Interviewer: The target is a DUF2383 domain-containing protein from Christiangramia.

Target sequence: MRLSEKKKTLELLEKLRVLNYKSAFIYEITYQKEKRLMLRKLYQQLHQQKKEFLLEIEEKIEQLKKEISPIPDPEKLAFYKRKKLIISQLYLKYKMKCNLTYAHKRELKSYKKYCKYLSQTNHGGVRAIILDHKHRIRSLLNEMNSTGIINYQS

Starting minibinder sequence: DISEAELDEAVEQLREDFADPNFTKEDFELYYGDDGDYDGDEMIKEARKKLMNLFRKVKKLGDNKEEQLKLLRKELKEIFKMMDEWKKKNQ

Predicted starting complex, target first:
């Protein structure tokens, strides 16, 4: 696999890391504030899923960085120290209505980004991770739609 | 109402990102762009638009940290004042 293709694939993984980090942060705050048991369990499930996605993505990022350069990379620690997501916190402070509708839209956008990035890499190991995450997101979206959870929110 | 501590933290976070020459428009959309996709929430849409304009303004200031901080603090205060006024009007 050419170096330029490895760097492109790494860039895609970095964007997925940010996406899932932000989602995990939002769902953690959301479930802490949610009192309705069914919805709280859903947000906890979403939060846990995004934490799992993060671990898998970060492991692959580290693997690819070692293939490109064997020098240890402290960027992972700096990333988490930098990304407190204060603007997302402030938005949630002002607009806490319809959190389920927001979560559904956020998951749909995440699914679309996974589809887009899948088409942009030929790295078999990365494609396997993207496909697995994409499938699990779709499964949850289908579950949300089939149980009527969205309709109860509105 | 935004606290001074919340404003200070927001200014610090935004400067780190907006002043970074490697922080692109795609990065902005990823971190700051798509958070307020609530149906019919024109206040969040307007705040997001103002934040994008702020991003562009900070990029034009180059490496002038003092001016970047001053601009960020002023504009963020105005954005959150707008959000407070909108919330009060629509209660």
């Amino acid at each position: 696999m050419r170096l330029s293709e490895k760097k492109k694939t790494l860039e895609l993984l970095e964007k997925l890391r940010v996406l899932n980090y932000k989602s995990a942060f939002i769902y953690e705050i959301t479930y802490q504030k949610e009192k309705r048991l069914m919805l709280r369990k859903l947000y906890q499930q979403l939060h846990q899923q995004k934490k799992e996605f993060l671990l898998e993505i970060e492991e692959k990022i580290e693997q690819l960085k070692k293939e490109i350069s064997p020098i240890p990379d402290p960027e992972k620690l700096a990333f988490y120290k930098r990304k407190k997501l204060i603007i997302s916190q402030l938005y949630l402070k002002y607009k806490m209505k319809c959190n389920l509708t927001y979560a559904h839209k956020r998951e749909l956008k995440s699914y679309k980004k996974y589809c887009k990035y899948l088409s942009q890499t030929n790295h078999g190991g990365v494609r396997a991770i993207i496909l697995d995450h994409k499938h699990r997101i779709r499964s949850l979206l289908n579950e949300m739609n089939s149980t009527g959870i969205i309709n109860y929110q509105s | 109402d935004i606290s001074e501590a919340e404003l200070d933290e927001a200014v610090e976070q935004l400067r780190e990102d907006f002043a970074d020459p490697n922080f692109t428009k795609e990065d902005f959309e990823l971190y700051y762009g798509d958070d307020g996709d609530y149906d019919g929430d024109e206040m969040i849409k307007e705040a997001r638009k103002k934040l994008m304009n702020l991003f562009r303004k900070v990029k034009k200031l180059g490496d002038n940290k003092e001016e970047q901080l001053k601009l960020l603090r002023k504009e963020l205060k105005e954005i959150f004042k707008m959000m407070d006024e909108w919330k009060k009007k629509n209660q």

Designer: All structures and outcomes here are computed predictions, plausible but unconfirmed by measurement.

Interviewer: Would swapping in E9D, D35A and Y38F improve the starting binder?

Designer: No, it is a predicted setback. In the starting binder, E9 rests against target I86, D35 forms a salt bridge with target K22, and Y38 lies against target K95 and Y102. The variant has no reliable modelled placement. Losing the salt bridge may hurt, but the three swaps cannot be separated. The start remains our template, the best design so far.

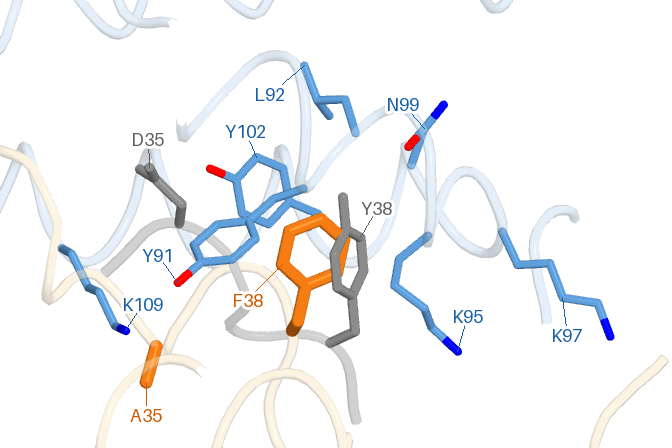
Y38F and D35A overlaid on the earlier pose near target K95, Y102 and K109, with old side chains gray, new ones orange and target residues blue. Each close-up shows one of several predicted models, with close polar atoms joined by dashes; the text counts only contacts that most of the models share.

Interviewer: What verdict would you give Y32F?

Designer: Unfavourable; predicted binding goes down. Y32, in the binder's second helix, leans on target I87. Phenylalanine keeps the ring and drops only the hydroxyl, yet the binding position becomes uncertain. The old contact does not explain why.

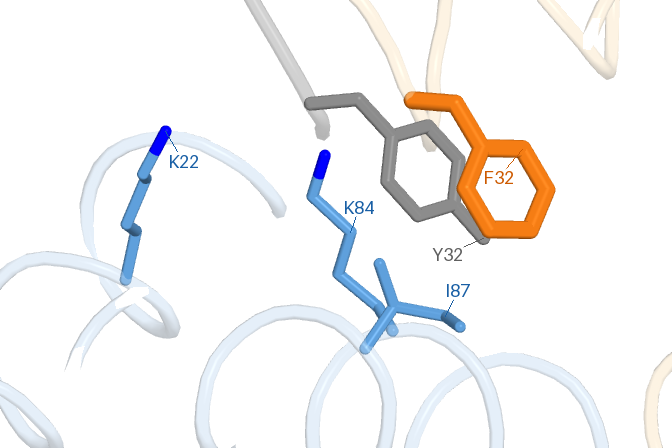
Y32F with target K22, K84 and I87.

Interviewer: Following Y31E, how does the binder compare with the template?

Designer: It is predicted to bind far worse. Binder Y31, also in helix 2, covers target V18, and with glutamate there is no convincing complex. A charged carboxylate is probably a poor substitute for a ring against that nonpolar side chain.

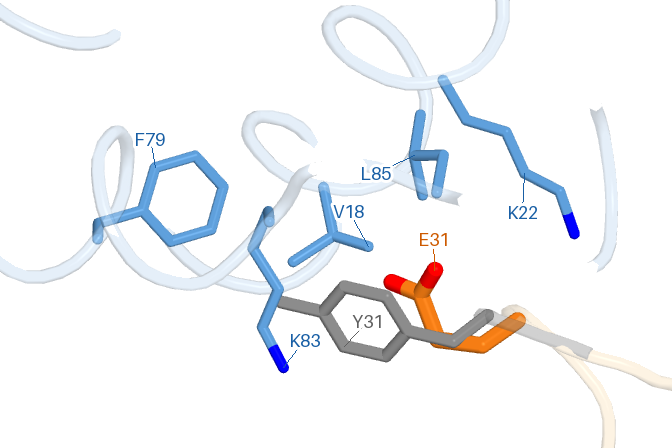
Y31E overlaid on the earlier pose near target V18, K22 and L85.

Interviewer: Would D17L with K65E improve on the template?

Designer: No, a large setback is predicted, with no dependable pose. Neither binder D17 in helix 1 nor K65 in helix 4 touches the target consistently in this template, so the contacts leave the result unexplained.

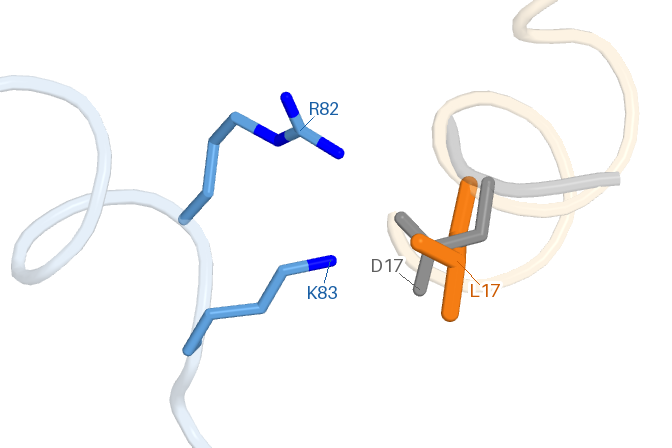
D17L overlaid on the earlier pose near target R82 and K83.

Interviewer: What is your verdict on A10F with D84W?

Designer: Unfavourable; modelled binding falls. Binder A10 in helix 1 just grazes target I86, I87 and L90, while binder D84 in helix 4 sits against target Y94 and hydrogen-bonds to it. The variant cannot be placed with confidence. Crowding by either new ring, or loss of the aspartate's hydrogen bond, could be responsible.

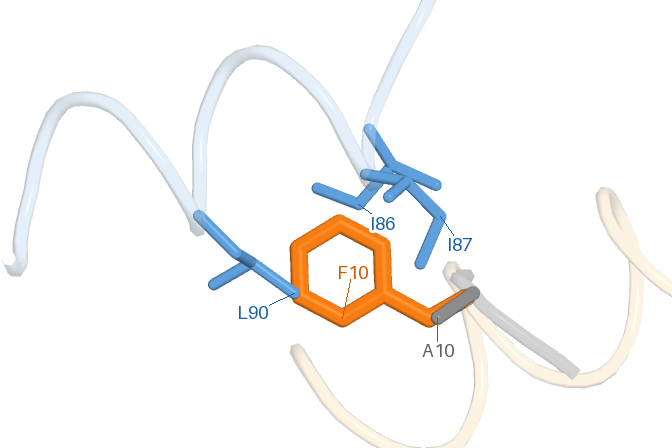
A10F overlaid on the earlier pose near target I86, I87 and L90.

Interviewer: How does the binder compare after F80I?

Designer: It is expected to bind comparably. F80, in the binder's fourth helix, nestles against target L90 and Y94. Isoleucine only brushes Y94, and binder Y38 also loses its packing with target K95. A smaller hydrophobic residue seems tolerated here, but the template keeps F80.

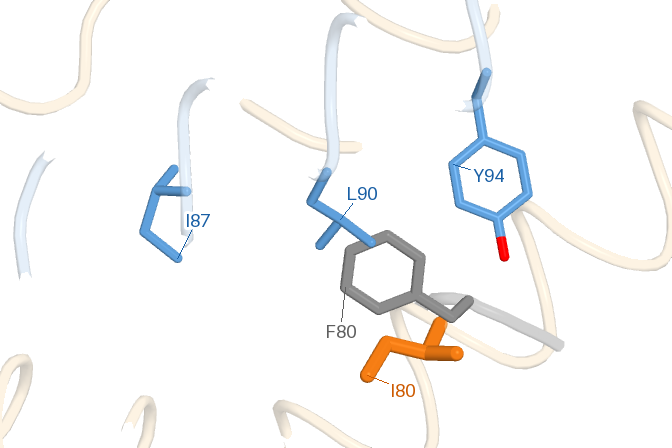
F80I with target I87, L90 and Y94.

Interviewer: Would A10Y with L30Q give us a better binder?

Designer: No, the prediction is a large setback, without a trustworthy pose. Binder L30 in helix 2 lies across target K15 and V18, and its backbone hydrogen-bonds to target K22. Glutamine could keep that backbone bond but is less suited to nonpolar packing. Tyrosine may also be too big where binder A10 skims target I86, I87 and L90.

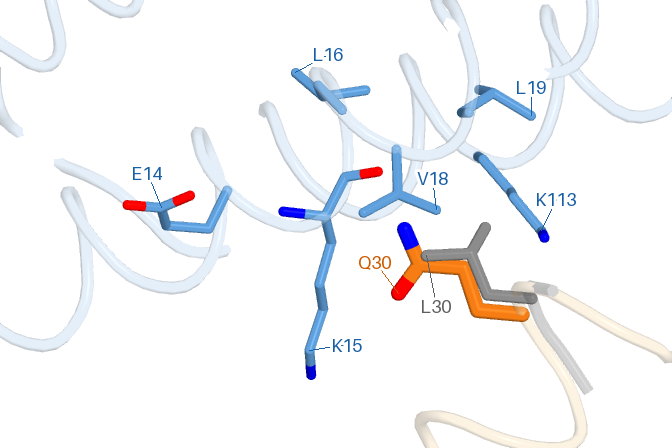
L30Q overlaid on the earlier pose near target K15, V18 and L19.

Interviewer: What verdict does Y31P get?

Designer: Strongly unfavourable; predicted binding drops sharply and no clear arrangement emerges. Proline removes the ring that meets target V18 and, lacking a backbone amide hydrogen, may also disturb the binder's second helix. Since glutamate fares badly here too, the missing tyrosine is the simplest shared explanation.

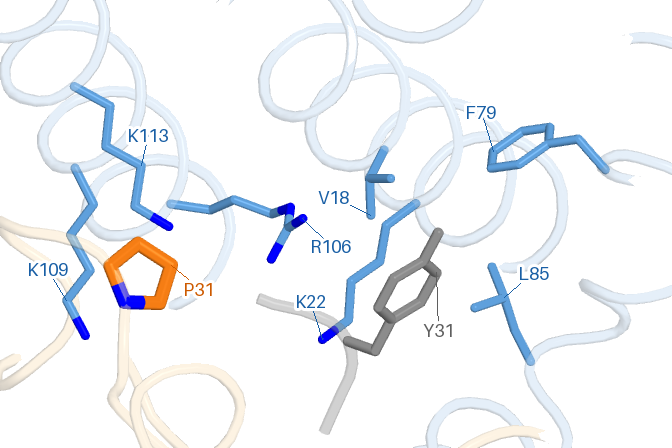
Y31P overlaid on the earlier pose near target V18, K22 and F79.

Interviewer: Following L14A and Y38E, how does the binder compare?

Designer: It is predicted to bind better, and both swaps enter the template. In helix 1, binder L14 packs against target I87, which alanine scarcely reaches. In the loop, binder E38 gives up tyrosine's contacts with target K95 and Y102 and finds no stable partner.

The gains appear elsewhere: binder A10 meets target I87, binder D34 meets target Y91, and binder D27 forms a salt bridge with target K15. Salt bridges to target K93 and K22 are lost, as is binder F80's packing with target Y94. The interface may settle more comfortably overall, but neither swap can take the credit alone.

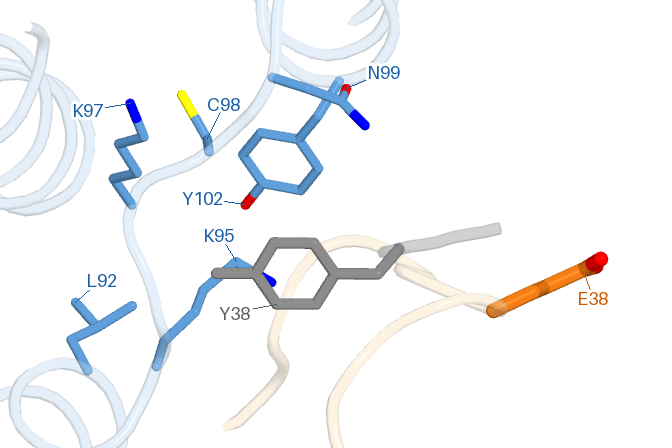
Y38E with target K95, K97 and Y102.

Interviewer: Would D27L improve this new template?

Designer: No, it is predicted to be a lateral change. This helix 2 position trades its salt bridge with target K15 for nonpolar contact with target F79. Elsewhere, binder E6 regains its bridge to target K93, while bridges to target K116 and K95 disappear. The exchanges appear to cancel, and D27 stays.

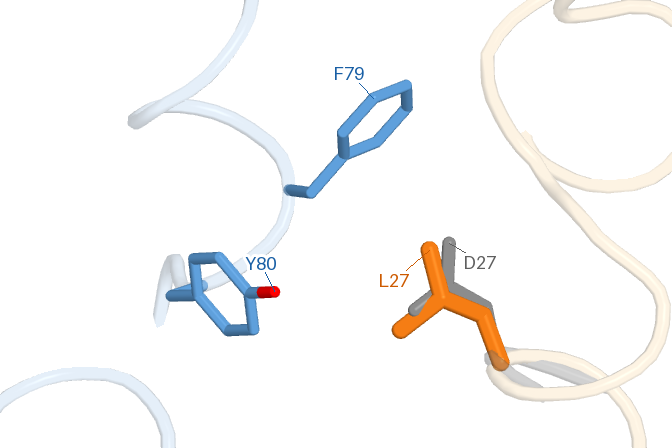
D27L with target F79 and Y80, the old binder overlaid on the new pose.

Interviewer: What is the verdict on A14V, D17L and E26R?

Designer: Strongly unfavourable; computed binding falls steeply and the pose is unresolved. In this template, binder D17 pairs with target K83 and binder E26 with target K116. Leucine removes one negative charge and arginine reverses the other, a likely mismatch for those lysines. Valine also adds a branched side chain where binder A14 grazes target I87, so the cause is not isolated.

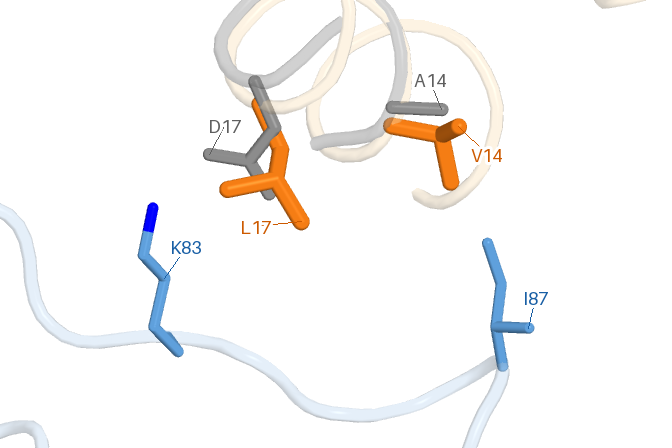
D17L and A14V overlaid on the earlier pose near target K83 and I87.

Interviewer: How does Y31L compare with the template?

Designer: It is expected to bind far worse. Binder Y31 now touches target V18 and K83, with a backbone hydrogen bond to target S88. Leucine leaves no reliable placement. Together with the glutamate and proline steps, this suggests that hydrophobicity alone is insufficient and that tyrosine's shape or hydroxyl matters.

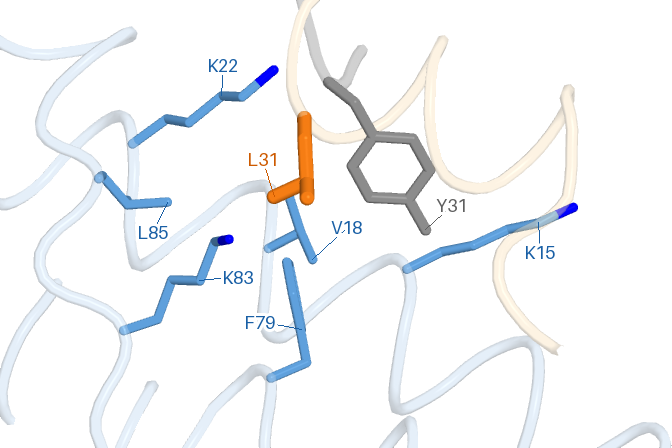
Y31L with target V18, K83 and L85.

Interviewer: Would D1G, Y32F and E38Y together improve our binder?

Designer: Yes, a predicted improvement, and all three carry forward. Binder Y32 contacts only target I87, whereas F32 reaches target I87, S88 and Y91. The restored binder Y38 lies against target K95, and binder G1 lightly touches target Y94; neither replaced acid has a steady partner.

The pose shifts as well. Binder Y31 gains a hydrogen bond to target R17, while salt bridges to target K15 and K116 go. Phenylalanine plausibly suits its largely nonpolar patch, but Y32F alone is unfavourable in the starting design, so any benefit seems to depend on the surrounding sequence.

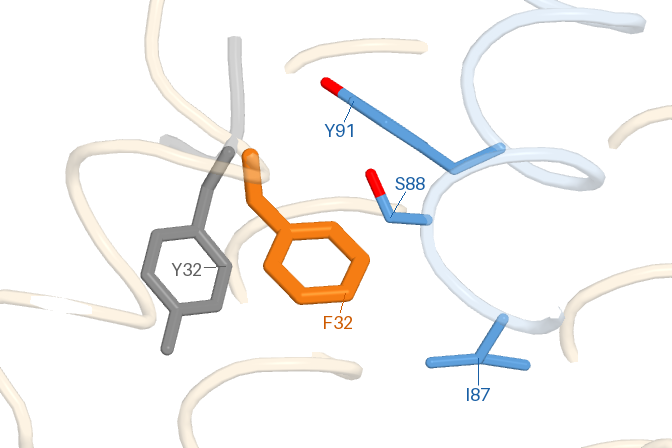
Y32F with target I87, S88 and Y91.

Interviewer: What verdict would you give D35P?

Designer: Strongly unfavourable; predicted binding is much weaker. Binder D35, in a loop, now forms salt bridges with target K22, R106 and K113 and rests against target L19. Proline holds no lasting contact, and the binder shifts, losing the hydrogen bond to target R17. The acid probably anchors the loop in this positive cluster, though proline's rigid backbone may add to the damage.

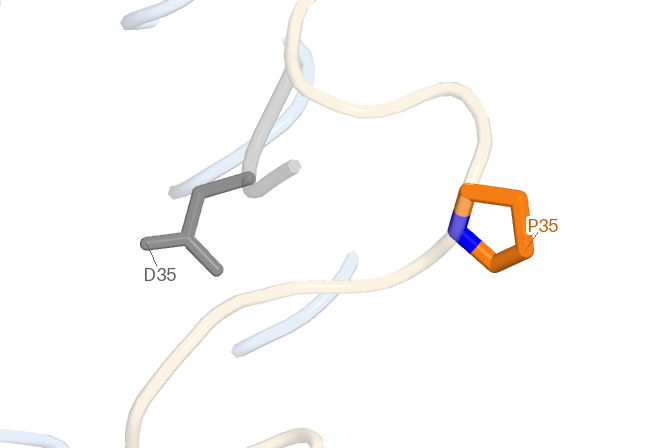
D35P, with the old binder overlaid on the new pose.

Interviewer: Following Q13L, F23Y and D37Q, where does the binder stand?

Designer: It is modelled as binding far worse, with no settled position. In the template, Q13 touches target I86, F23 touches target L85, and D37 lies along target K105 and R106, forming a salt bridge with the arginine. Neutral glutamine cannot supply that charge pairing, although either of the other swaps could also contribute.

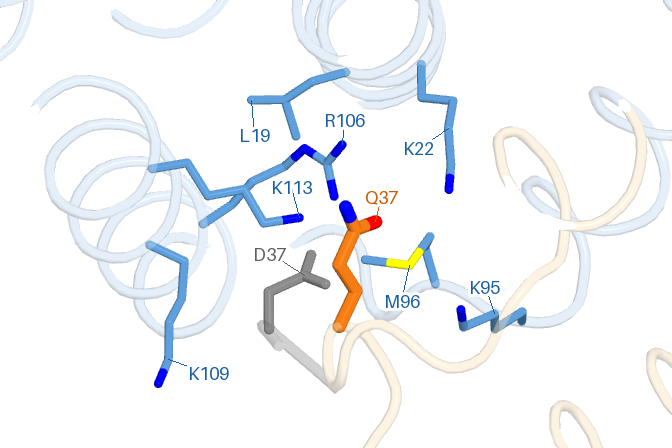
D37Q overlaid on the earlier pose near target K95, R106 and K109.

Interviewer: Would D20W, D37W and K87I improve the template?

Designer: No, this step is a large predicted setback. Binder W20 exchanges a salt bridge with target K83 for contacts with target E75, K76 and F79. Binder W37 spreads over target I26, K95, M96, Y102 and R106 but loses the bridge to R106. At binder position 87, isoleucine still touches target Y94 but lacks lysine's hydrogen bond to the backbone of target K93. The added packing apparently cannot repay the lost polar interactions.

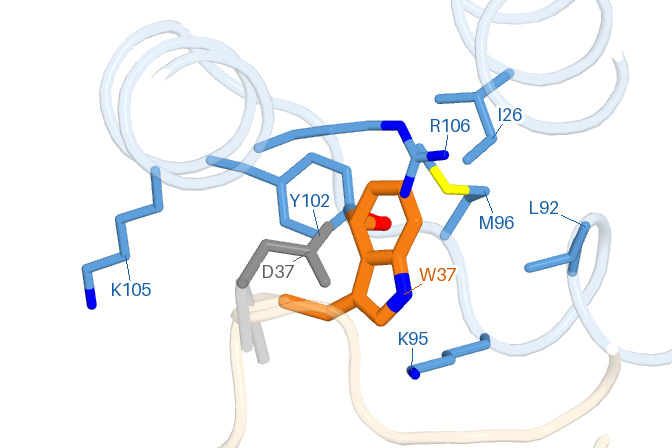
D37W with target I26, M96, Y102 and R106.

Interviewer: What is your verdict on A10H?

Designer: Favourable; predicted binding goes up, and H10 joins the template. Alanine only skims target I86 and L90, while histidine sits against I86. Binder I2 also gains contacts with target L90 and Y94, although binder E9 and F18 lose their packing. As the only swap, histidine earns the credit, perhaps by filling spare room. The larger phenylalanine and tyrosine come with other swaps on an earlier template, so they are not a clean comparison.

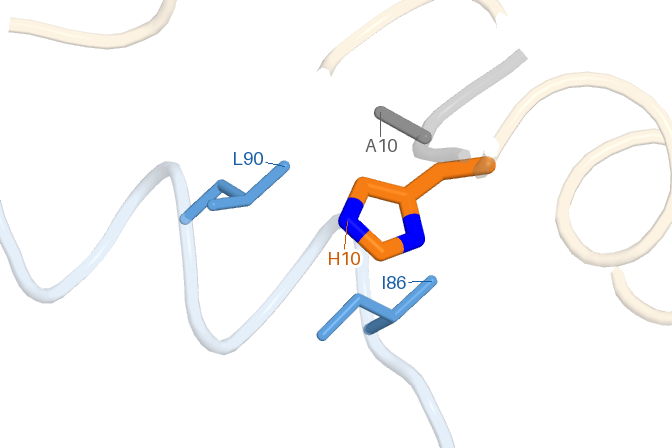
A10H with target I86 and L90.

Interviewer: After L30K, D37L and Y38G, how does the binder compare?

Designer: It is predicted to bind far worse. Binder K30 keeps contact with target V18 and K22 but loses K15. Binder L37 still lies against target R106, without the salt bridge. Binder G38 gives up tyrosine's packing with target K95, K97 and Y102, along with the backbone hydrogen bond to K95. A less acidic, more flexible loop may be to blame, but no swap is isolated.

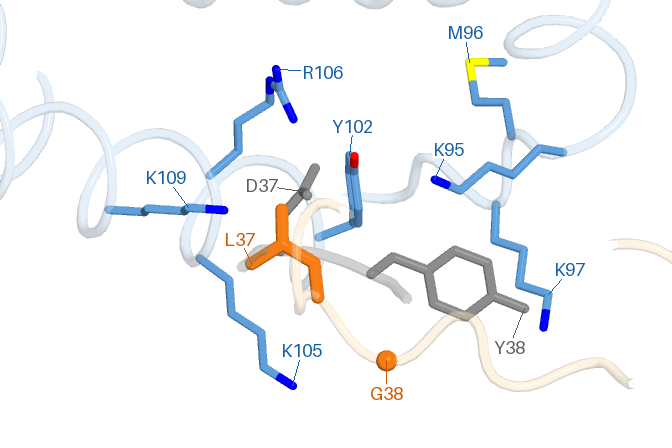
D37L and Y38G with target K95, Y102 and R106.

Interviewer: Which design is best overall?

Designer: The one carrying D1G, A10H, L14A and Y32F, with position 38 back at tyrosine. It has a confidently modelled interface and is predicted to bind far better than the start.

Final sequence: GISEAELDEHVEQAREDFADPNFTKEDFELYFGDDGDYDGDEMIKEARKKLMNLFRKVKKLGDNKEEQLKLLRKELKEIFKMMDEWKKKNQ

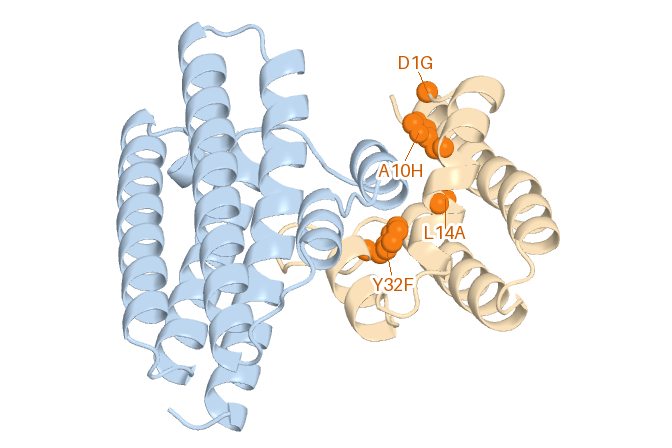
The whole final complex, with the target pale blue, the binder pale orange and side chains that differ from the start as orange spheres.

Interviewer: What does this target want from a binder?

Designer: The predictions favour a nonpolar, aromatic centre beside an acidic loop. Binder Y31 has the firmest support, lying against target V18, Y21, L85 and S88 and hydrogen-bonding to target R17. On either side, binder L30 covers target K15 and V18, and binder F32 meets target L85, I87, S88 and Y91. Binder F80 and M83 extend the packing over target Y91 and Y94, with isoleucine tolerated at 80 in the starting design.

In the binder's loop, they favour aspartate at 35, facing target K22, R106 and K113, and probably at 37, facing target R106. In helix 1, they favour histidine at 10 against target I86 and, less certainly, a small residue at 14 beside target I87. Binder Y38 packs well but seems negotiable, since improvements accompany both its removal and its return.

They argue against replacing binder Y31, putting proline at 35, or trading salt-bridging acids for hydrophobic bulk, even when the new side chain touches more of the target.